# Mutating a nanobody against a nuclear transport factor 2 family protein

The target, a nuclear transport factor 2 family protein from leotiomyceta: MSSSDGLVPVIIYLVGQSRVNDVVLADENTESFEHLAASFYSTLRPKIPEFFLEQGERTITQMWVEWDRGSADLLPQETEIVEGNFRAVLRILALRRGVDMIRVWLNEIE

The starting nanobody (VHH): QVQLQESGGGLVQPGGSLRLSCAASGFTLSDYNLYWVRQAPEKGLEWVSTIYRRTGKTYYKDSVKGRFTVSRDNAKNTLYLQMNSLKPEDAAQYYCAAQKDTSNLEFDYRGQGTQVTVSS

Structure prediction before any mutation:
């Protein structure tokens, strides 16, 4: 599902808590991995219980696409999103009409 | 069988003190990040204190800093909360909880709680 304004709808999941997920509009034109991750965190933030944020806001440290491989034999099962590939990953997600999912991880605190 | 069991709650006057205990069985407390949380009637769960497994550092909600002290005794596999200068707003059901991976937004274990009542 490709957007005419460069926005790609995608489902994101926070690893370790299945209730923390949402549908986001990922911006194909985002400046960096860090800006993309921050936008995903902003969407998930209202669903994070305040209890887990008492010592400060978190950051997303990893993002992985889980490809829906039922019809895509050429794709791996999953791909890590990094600074070097995030535009290509977003482009593929757009061409595949948002059928794939992104898992995200928060930083640990000590 | 894994279990956390809180004890030491009770009725106390404002300004009084209580010491809560949380005994763990079936797992080693020092392998986990440990929390005291509380819930007053018709309110959500409120964080009170944390001790992190790797660093041993302790943290407190601002409203209890200087009054509450969290500690653990690894030989007894027990977590403690010393509560001094108790106020009416401290009245709640107190729970201990354990979590190994702080990137998760759930506790691995939580006890059934002990009631703290502060009466005028």

The site combined a hydrophobic patch with a polar, acidic edge. The target's helical F51 lay against binder V37, W47 and F107, while binder L105, in CDR3, sat among target L14, Q17, I48, F52 and L106. CDR2 and CDR3 also met the target's last residues, E108, I109 and E110. Numbering is sequential along each chain and follows no antibody scheme.

All structures and binding outcomes here were computed predictions, not laboratory measurements. Each round mutated the working design, the best one up to that point.

## Round 1: R54K

Binder R54, in CDR2, lay against target E110 and formed a salt bridge with it. R54K had essentially no effect on predicted binding and was not kept. The lysine paired with both target E108 and E110, so either positive side chain seemed to suit this acidic edge.

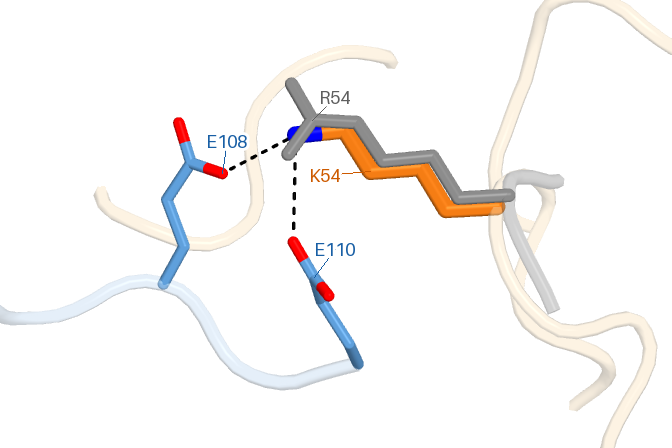
R54K beside target E108 and E110, with the old side chain in gray, the new one in orange and target residues in blue. In every panel, a dashed line is a polar contact in that particular model; the text counts only contacts that most of the models share.

## Round 2: T102S

Binder T102, in CDR3, touched target I109 and hydrogen-bonded to its backbone, while its own backbone bonded to target R58. With T102S, the nanobody was predicted to bind about as tightly as the working design, which stayed in place. Serine kept both hydrogen bonds but lost the packing against I109, suggesting that the threonine methyl group contributed little.

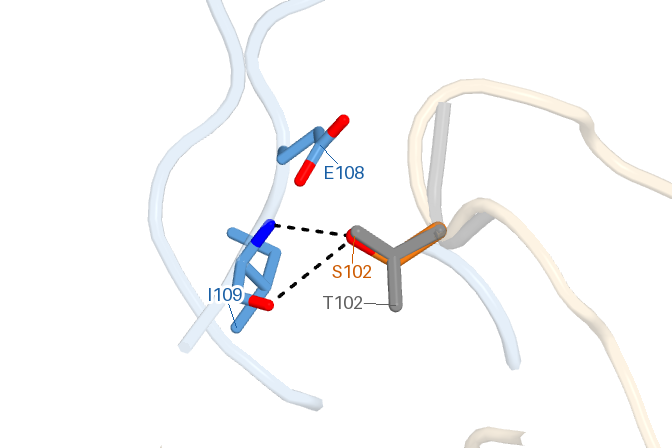
T102S with target E108 and I109.

## Round 3: Y52V+E106Y

Binder Y52, in CDR2, hydrogen-bonded to target Q55 and rested against Q55, I109 and E110. Binder E106, in CDR3, only grazed target G16, Q17 and F52. Following Y52V+E106Y, the complex showed improved predicted binding, and this became the working design.

V52 gave up target Q55 but still met I109 and E110, and Y106 lay over target V15 and G16. Binder S103 gained contact with target W105 and a backbone hydrogen bond to target L106. CDR3 may have settled more favorably, though this round alone could not credit either mutation.

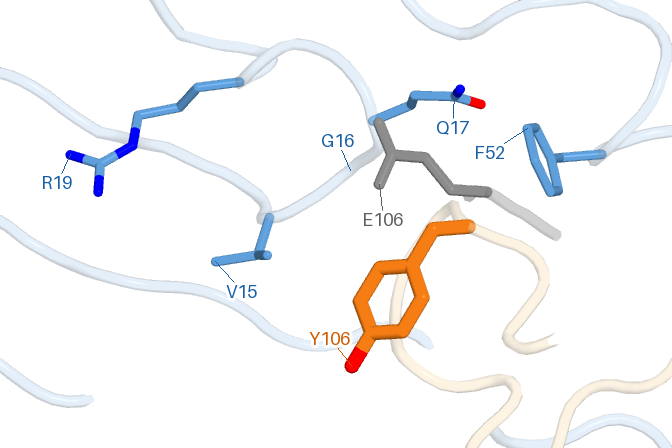
E106Y with target V15, G16, Q17, R19 and F52.

## Round 4: S103T+F107H

In CDR3, binder S103 touched target W105 and paired backbone to backbone with target L106, while binder F107 leaned on target F51. Predicted affinity for S103T+F107H was compromised, and the pair was dropped. The nanobody could not be placed reliably on the target. Crowding at 103 or added polarity at 107 could have been responsible.

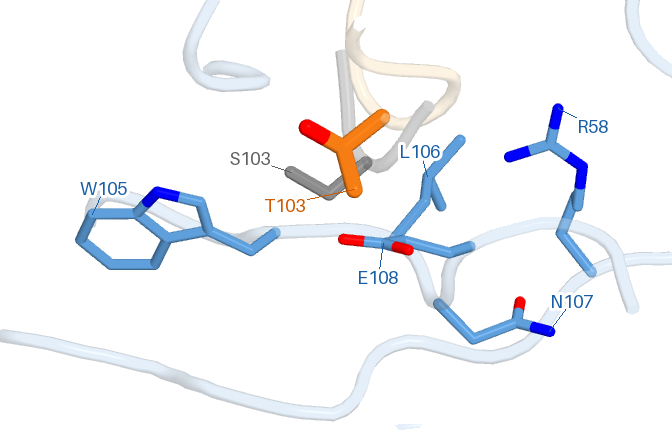
S103T with target R58, W105, L106, N107 and E108.

## Round 5: T55N

Binder T55, in CDR2, made only glancing contact with target E110. T55N left predicted binding about the same and was not adopted. Asparagine was just as marginal a partner for E110, as might be expected at the rim of an interface.

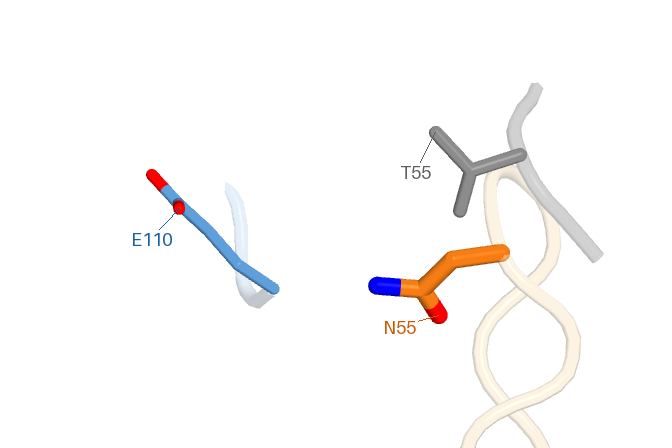
T55N with target E110.

## Round 6: S103T+F107N

This pair again replaced binder S103, next to target W105 and L106, and binder F107, next to target F51. The resulting nanobody was predicted to bind far more loosely than the working design and was discarded. No dependable binding geometry emerged. Since round 4 shared S103T, the larger loss suggested that small, polar asparagine suited position 107 even less than histidine did.

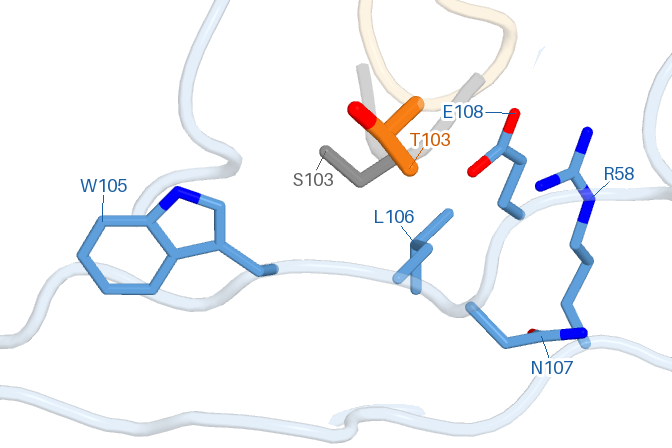
S103T beside target R58 and W105 through E108.

## Round 7: S103L

Here binder S103 alone was changed, at its contact with target W105 and the L106 backbone. Following S103L, the complex showed severely impaired predicted binding, so serine stayed. The complex was too uncertain for contacts to be read. Where two backbones approach closely enough to hydrogen-bond, there may have been no room for leucine.

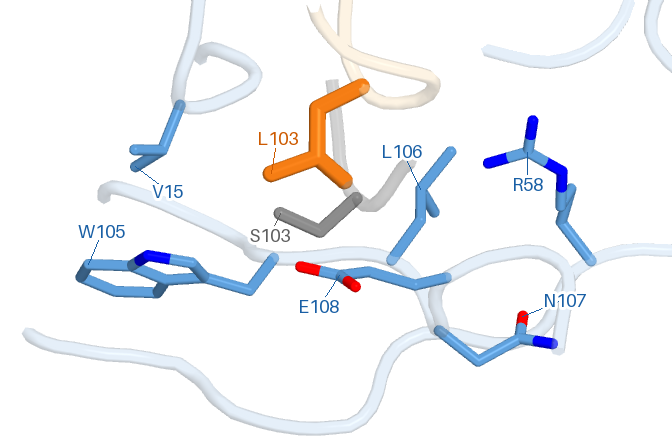
S103L with target V15, R58 and W105 through E108.

## Round 8: T102D+Y106F

Binder T102 hydrogen-bonded to target R58 and I109, and binder Y106 covered target V15 and G16. Computed affinity for T102D+Y106F was reduced, and neither mutation was kept. The nanobody's placement was unresolved. Aspartate may have been repelled by the target's acidic end, but loss of the tyrosine hydroxyl could not be excluded as a cause.

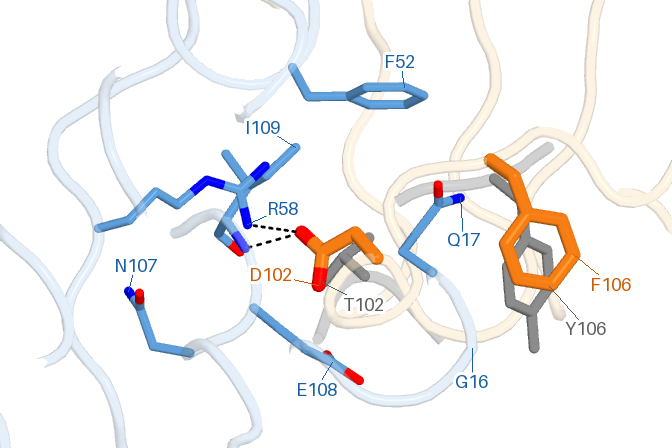
T102D+Y106F with target G16, Q17, F52, R58 and N107 through I109.

## Round 9: Y106E

Binder Y106, lying on target V15 and G16, was returned to its original glutamate. Y106E made no appreciable difference to predicted binding, and the working design retained tyrosine. Glutamate rested against target Q17 instead. Because this variant differed from the start only by Y52V, the valine probably accounted for most of the gain in round 3.

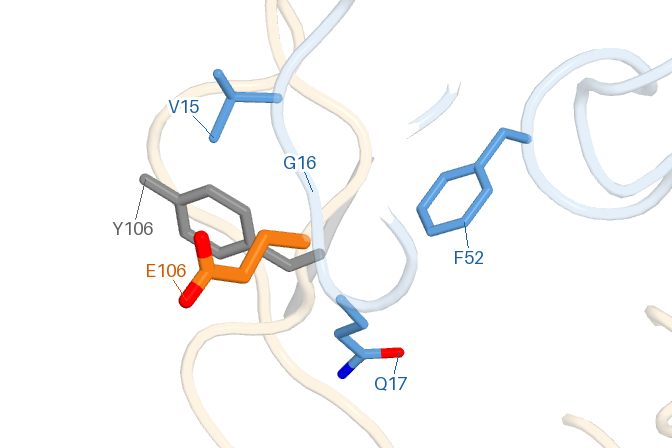
Y106E with target V15, G16, Q17 and F52.

## Round 10: Y106S

The same binder tyrosine, over target V15 and G16, was next shortened to serine. Y106S gave a looser predicted binder than the working design and was set aside. Serine scarcely reached target G16, Q17 and F52, and binder N104 lost a hydrogen bond to target R103. As tyrosine and glutamate both served, reach seemed to matter more here than aromatic character.

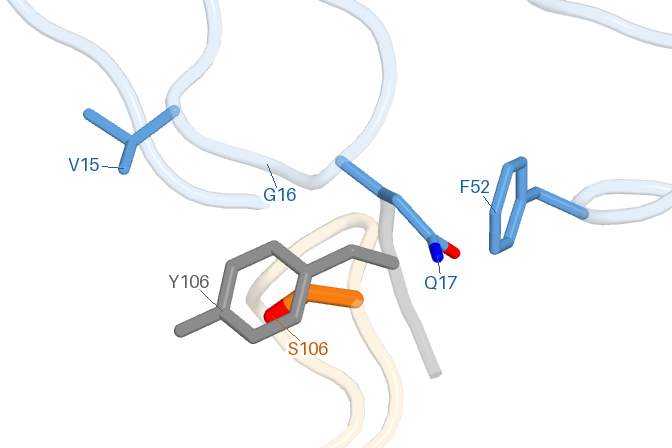
Y106S with target V15, G16, Q17 and F52.

## Round 11: T102Q+L105Y

Binder T102 bonded to target R58 and I109. Binder L105 nestled among target L14, V20, I48 and F52, its backbone bonded to those of target V15 and Q17. Following T102Q+L105Y, the modelled complex showed impaired binding, and the pair was rejected.

Q102 still bonded to R58 and I109, and Y105 kept the hydrophobic neighbors and added target P49. However, the backbone bonds at 105 disappeared, as did binder S103's contacts with target W105 and L106. One or both larger side chains may have pushed CDR3 out of register.

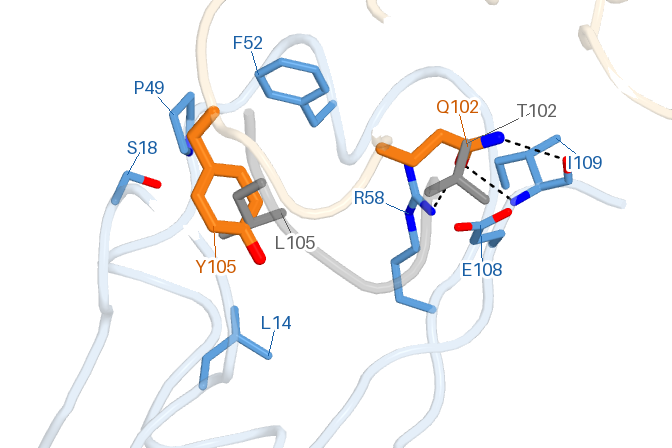
T102Q+L105Y with target L14, S18, P49, F52, R58, E108 and I109.

## Round 12: V52W+L105M

Binder V52 sat against target I109 and E110, and binder L105 occupied the hydrophobic pocket by target L14 and F52. Expected affinity for V52W+L105M fell sharply, leaving the working design as it was. There was no trustworthy arrangement to inspect. Tryptophan may have been too bulky, or flexible methionine a poorer fit than leucine.

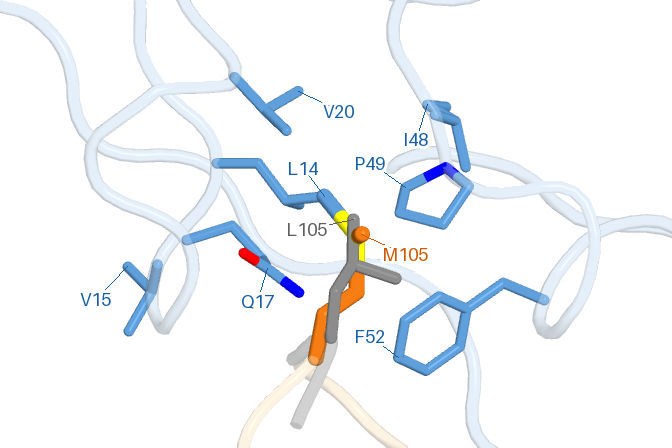
L105M with target L14, V15, Q17, V20, I48, P49 and F52.

## Round 13: D101Y

Binder D101, in CDR3, held its negative charge close to that of target E108. D101Y improved predicted binding and entered the working design. Tyrosine packed against E108, and binder T102 gained a further hydrogen bond to target R58. Binder S103 now bonded to the target L106 backbone through its side chain. Relief of charge repulsion was a likely reason for the gain, perhaps helped by the new packing.

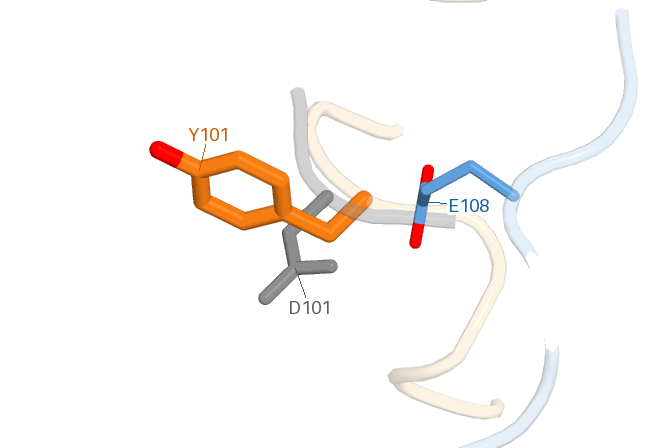
D101Y with target E108.

## Round 14: T55R+L105T

Binder T55 brushed target E110, whereas binder L105 contacted target L14, I48 and F52 and bonded to the V15 and Q17 backbones. With T55R+L105T, the nanobody was predicted to be a far looser binder than the working design and was not pursued. It found no well-defined position. Threonine, shorter and more polar, plausibly underfilled the pocket, although the arginine's effect was not separated.

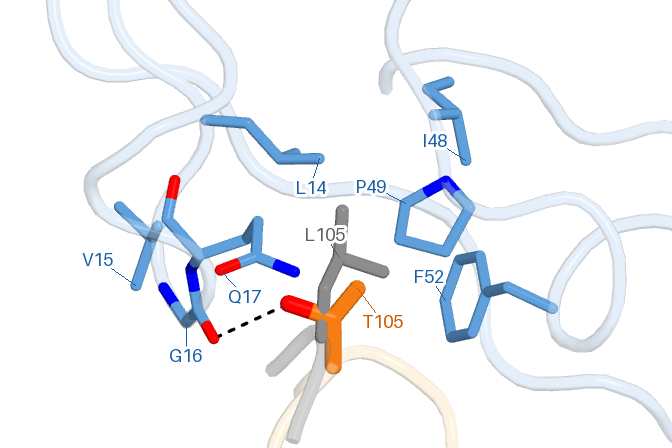
L105T with target L14 through Q17, I48, P49 and F52.

## Round 15: F107I

Binder F107 by now touched both target F51 and F52. Following F107I, the complex showed greatly improved predicted binding, and the mutation was carried forward.

Isoleucine kept both contacts, and its backbone gained a hydrogen bond to target Q17. Binder S103 recovered its backbone pairing with target L106 and bonded to target E108, and binder Y35 met target F51. Losses included the salt bridge from binder K61 to target E54. A smaller hydrophobic side chain apparently let CDR3 sit closer while still covering the two aromatic rings.

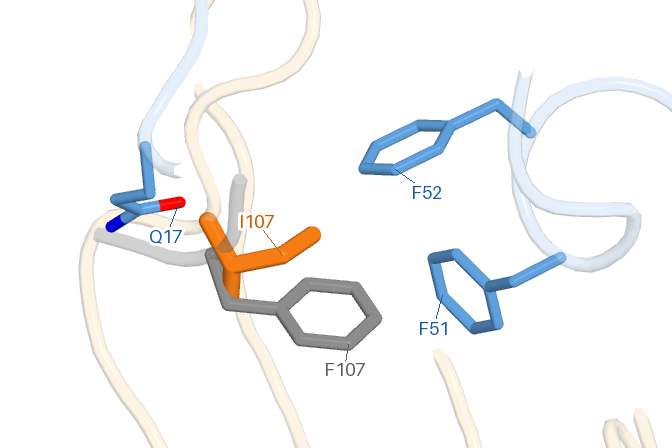
F107I with target Q17, F51 and F52.

## Round 16: S103L+I107H

Binder S103 engaged target W105, L106 and E108, and binder I107 engaged target Q17, F51 and F52. Predicted affinity for S103L+I107H was heavily compromised, and both mutations were discarded. No reliable contacts could be assigned. S103L alone had been very damaging in round 7 and may have sufficed here, leaving histidine's share unknown.

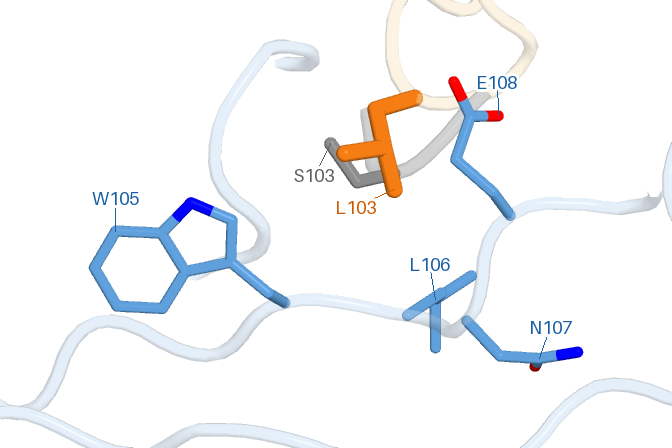
S103L with target W105, L106, N107 and E108.

## Round 17: Y35F

Binder Y35, in CDR1, rested on target F51. Y35F weakened predicted binding, so tyrosine remained. Phenylalanine touched target F51 and Q55, while binder Y59 shifted its packing from target Q55 to E110. The hydroxyl seemed to matter, but the contacts did not show why.

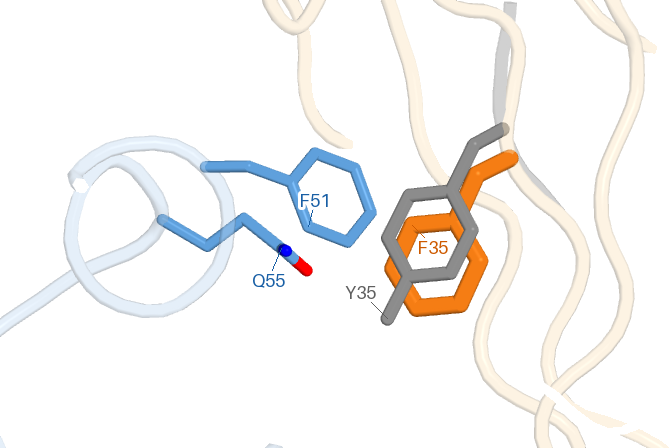
Y35F with target F51 and Q55.

## Round 18: Y35M

Methionine was then tried in place of binder Y35, against target F51. The result was a looser predicted binder than the working design and was not retained. M35 still reached F51, but binder T50 and Y59 lost their contacts with target Q55, which bonded to binder Q99 instead. Both replacements thus hinted that tyrosine helped organize the surface around Q55.

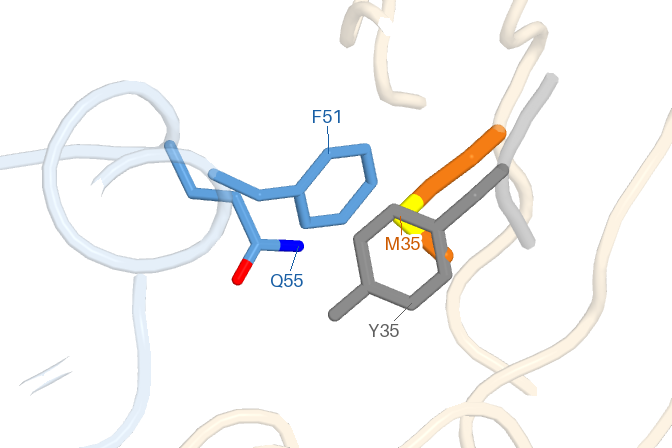
Y35M with target F51 and Q55.

## Round 19: I107E

Binder I107 covered target F51 and F52 and bonded through its backbone to target Q17. Following I107E, the complex showed greatly impaired predicted binding, and isoleucine was kept. The nanobody had no convincing placement, probably because burying a charge against two phenylalanines is costly.

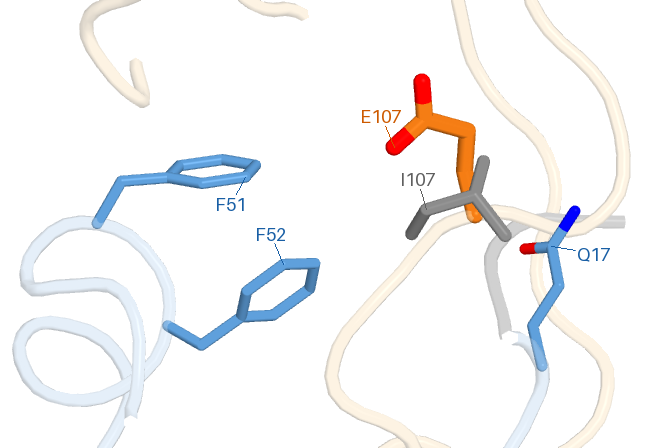
I107E with target Q17, F51 and F52.

## The final design: Y52V+D101Y+E106Y+F107I

The best design overall: QVQLQESGGGLVQPGGSLRLSCAASGFTLSDYNLYWVRQAPEKGLEWVSTIVRRTGKTYYKDSVKGRFTVSRDNAKNTLYLQMNSLKPEDAAQYYCAAQKYTSNLYIDYRGQGTQVTVSS

It was predicted to bind far better than the starting nanobody, and its interface was modelled with confidence.

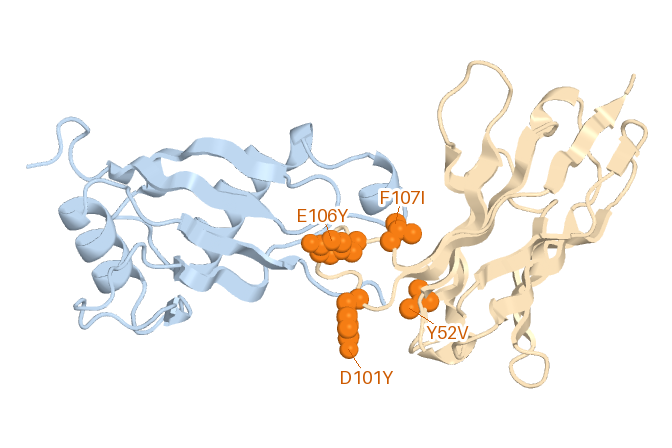
The whole final complex, with the target in pale blue, the binder in pale orange and the side chains of Y52V+D101Y+E106Y+F107I as orange spheres.

## What this target wants from a binder

The predictions favored hydrophobic cover for target F51 and F52 that still allowed CDR3 to make backbone hydrogen bonds. Isoleucine was the best residue tried at binder 107, with binder Y35, V37 and W47 also surrounding F51. Leucine at 105 filled the neighboring pocket, and every variant replacing it fared worse, though each carried a second mutation. At 103, a small serine was favored beside the target's L106 backbone.

Toward the target's acidic end, the predictions preferred tyrosine to aspartate at binder 101 and, by inference, valine to tyrosine at 52. Threonine or serine maintained the hydrogen bonds at 102. The binder's rim was more tolerant, accepting arginine or lysine at 54, threonine or asparagine at 55, and tyrosine or glutamate at 106.

The predictions argued against charged and probably polar side chains at binder 107, bulk at 103, serine at 106, replacement of Y35, and negative charge near target E108. Overall, they favored a closely seated CDR3 over larger side chains or additional salt bridges.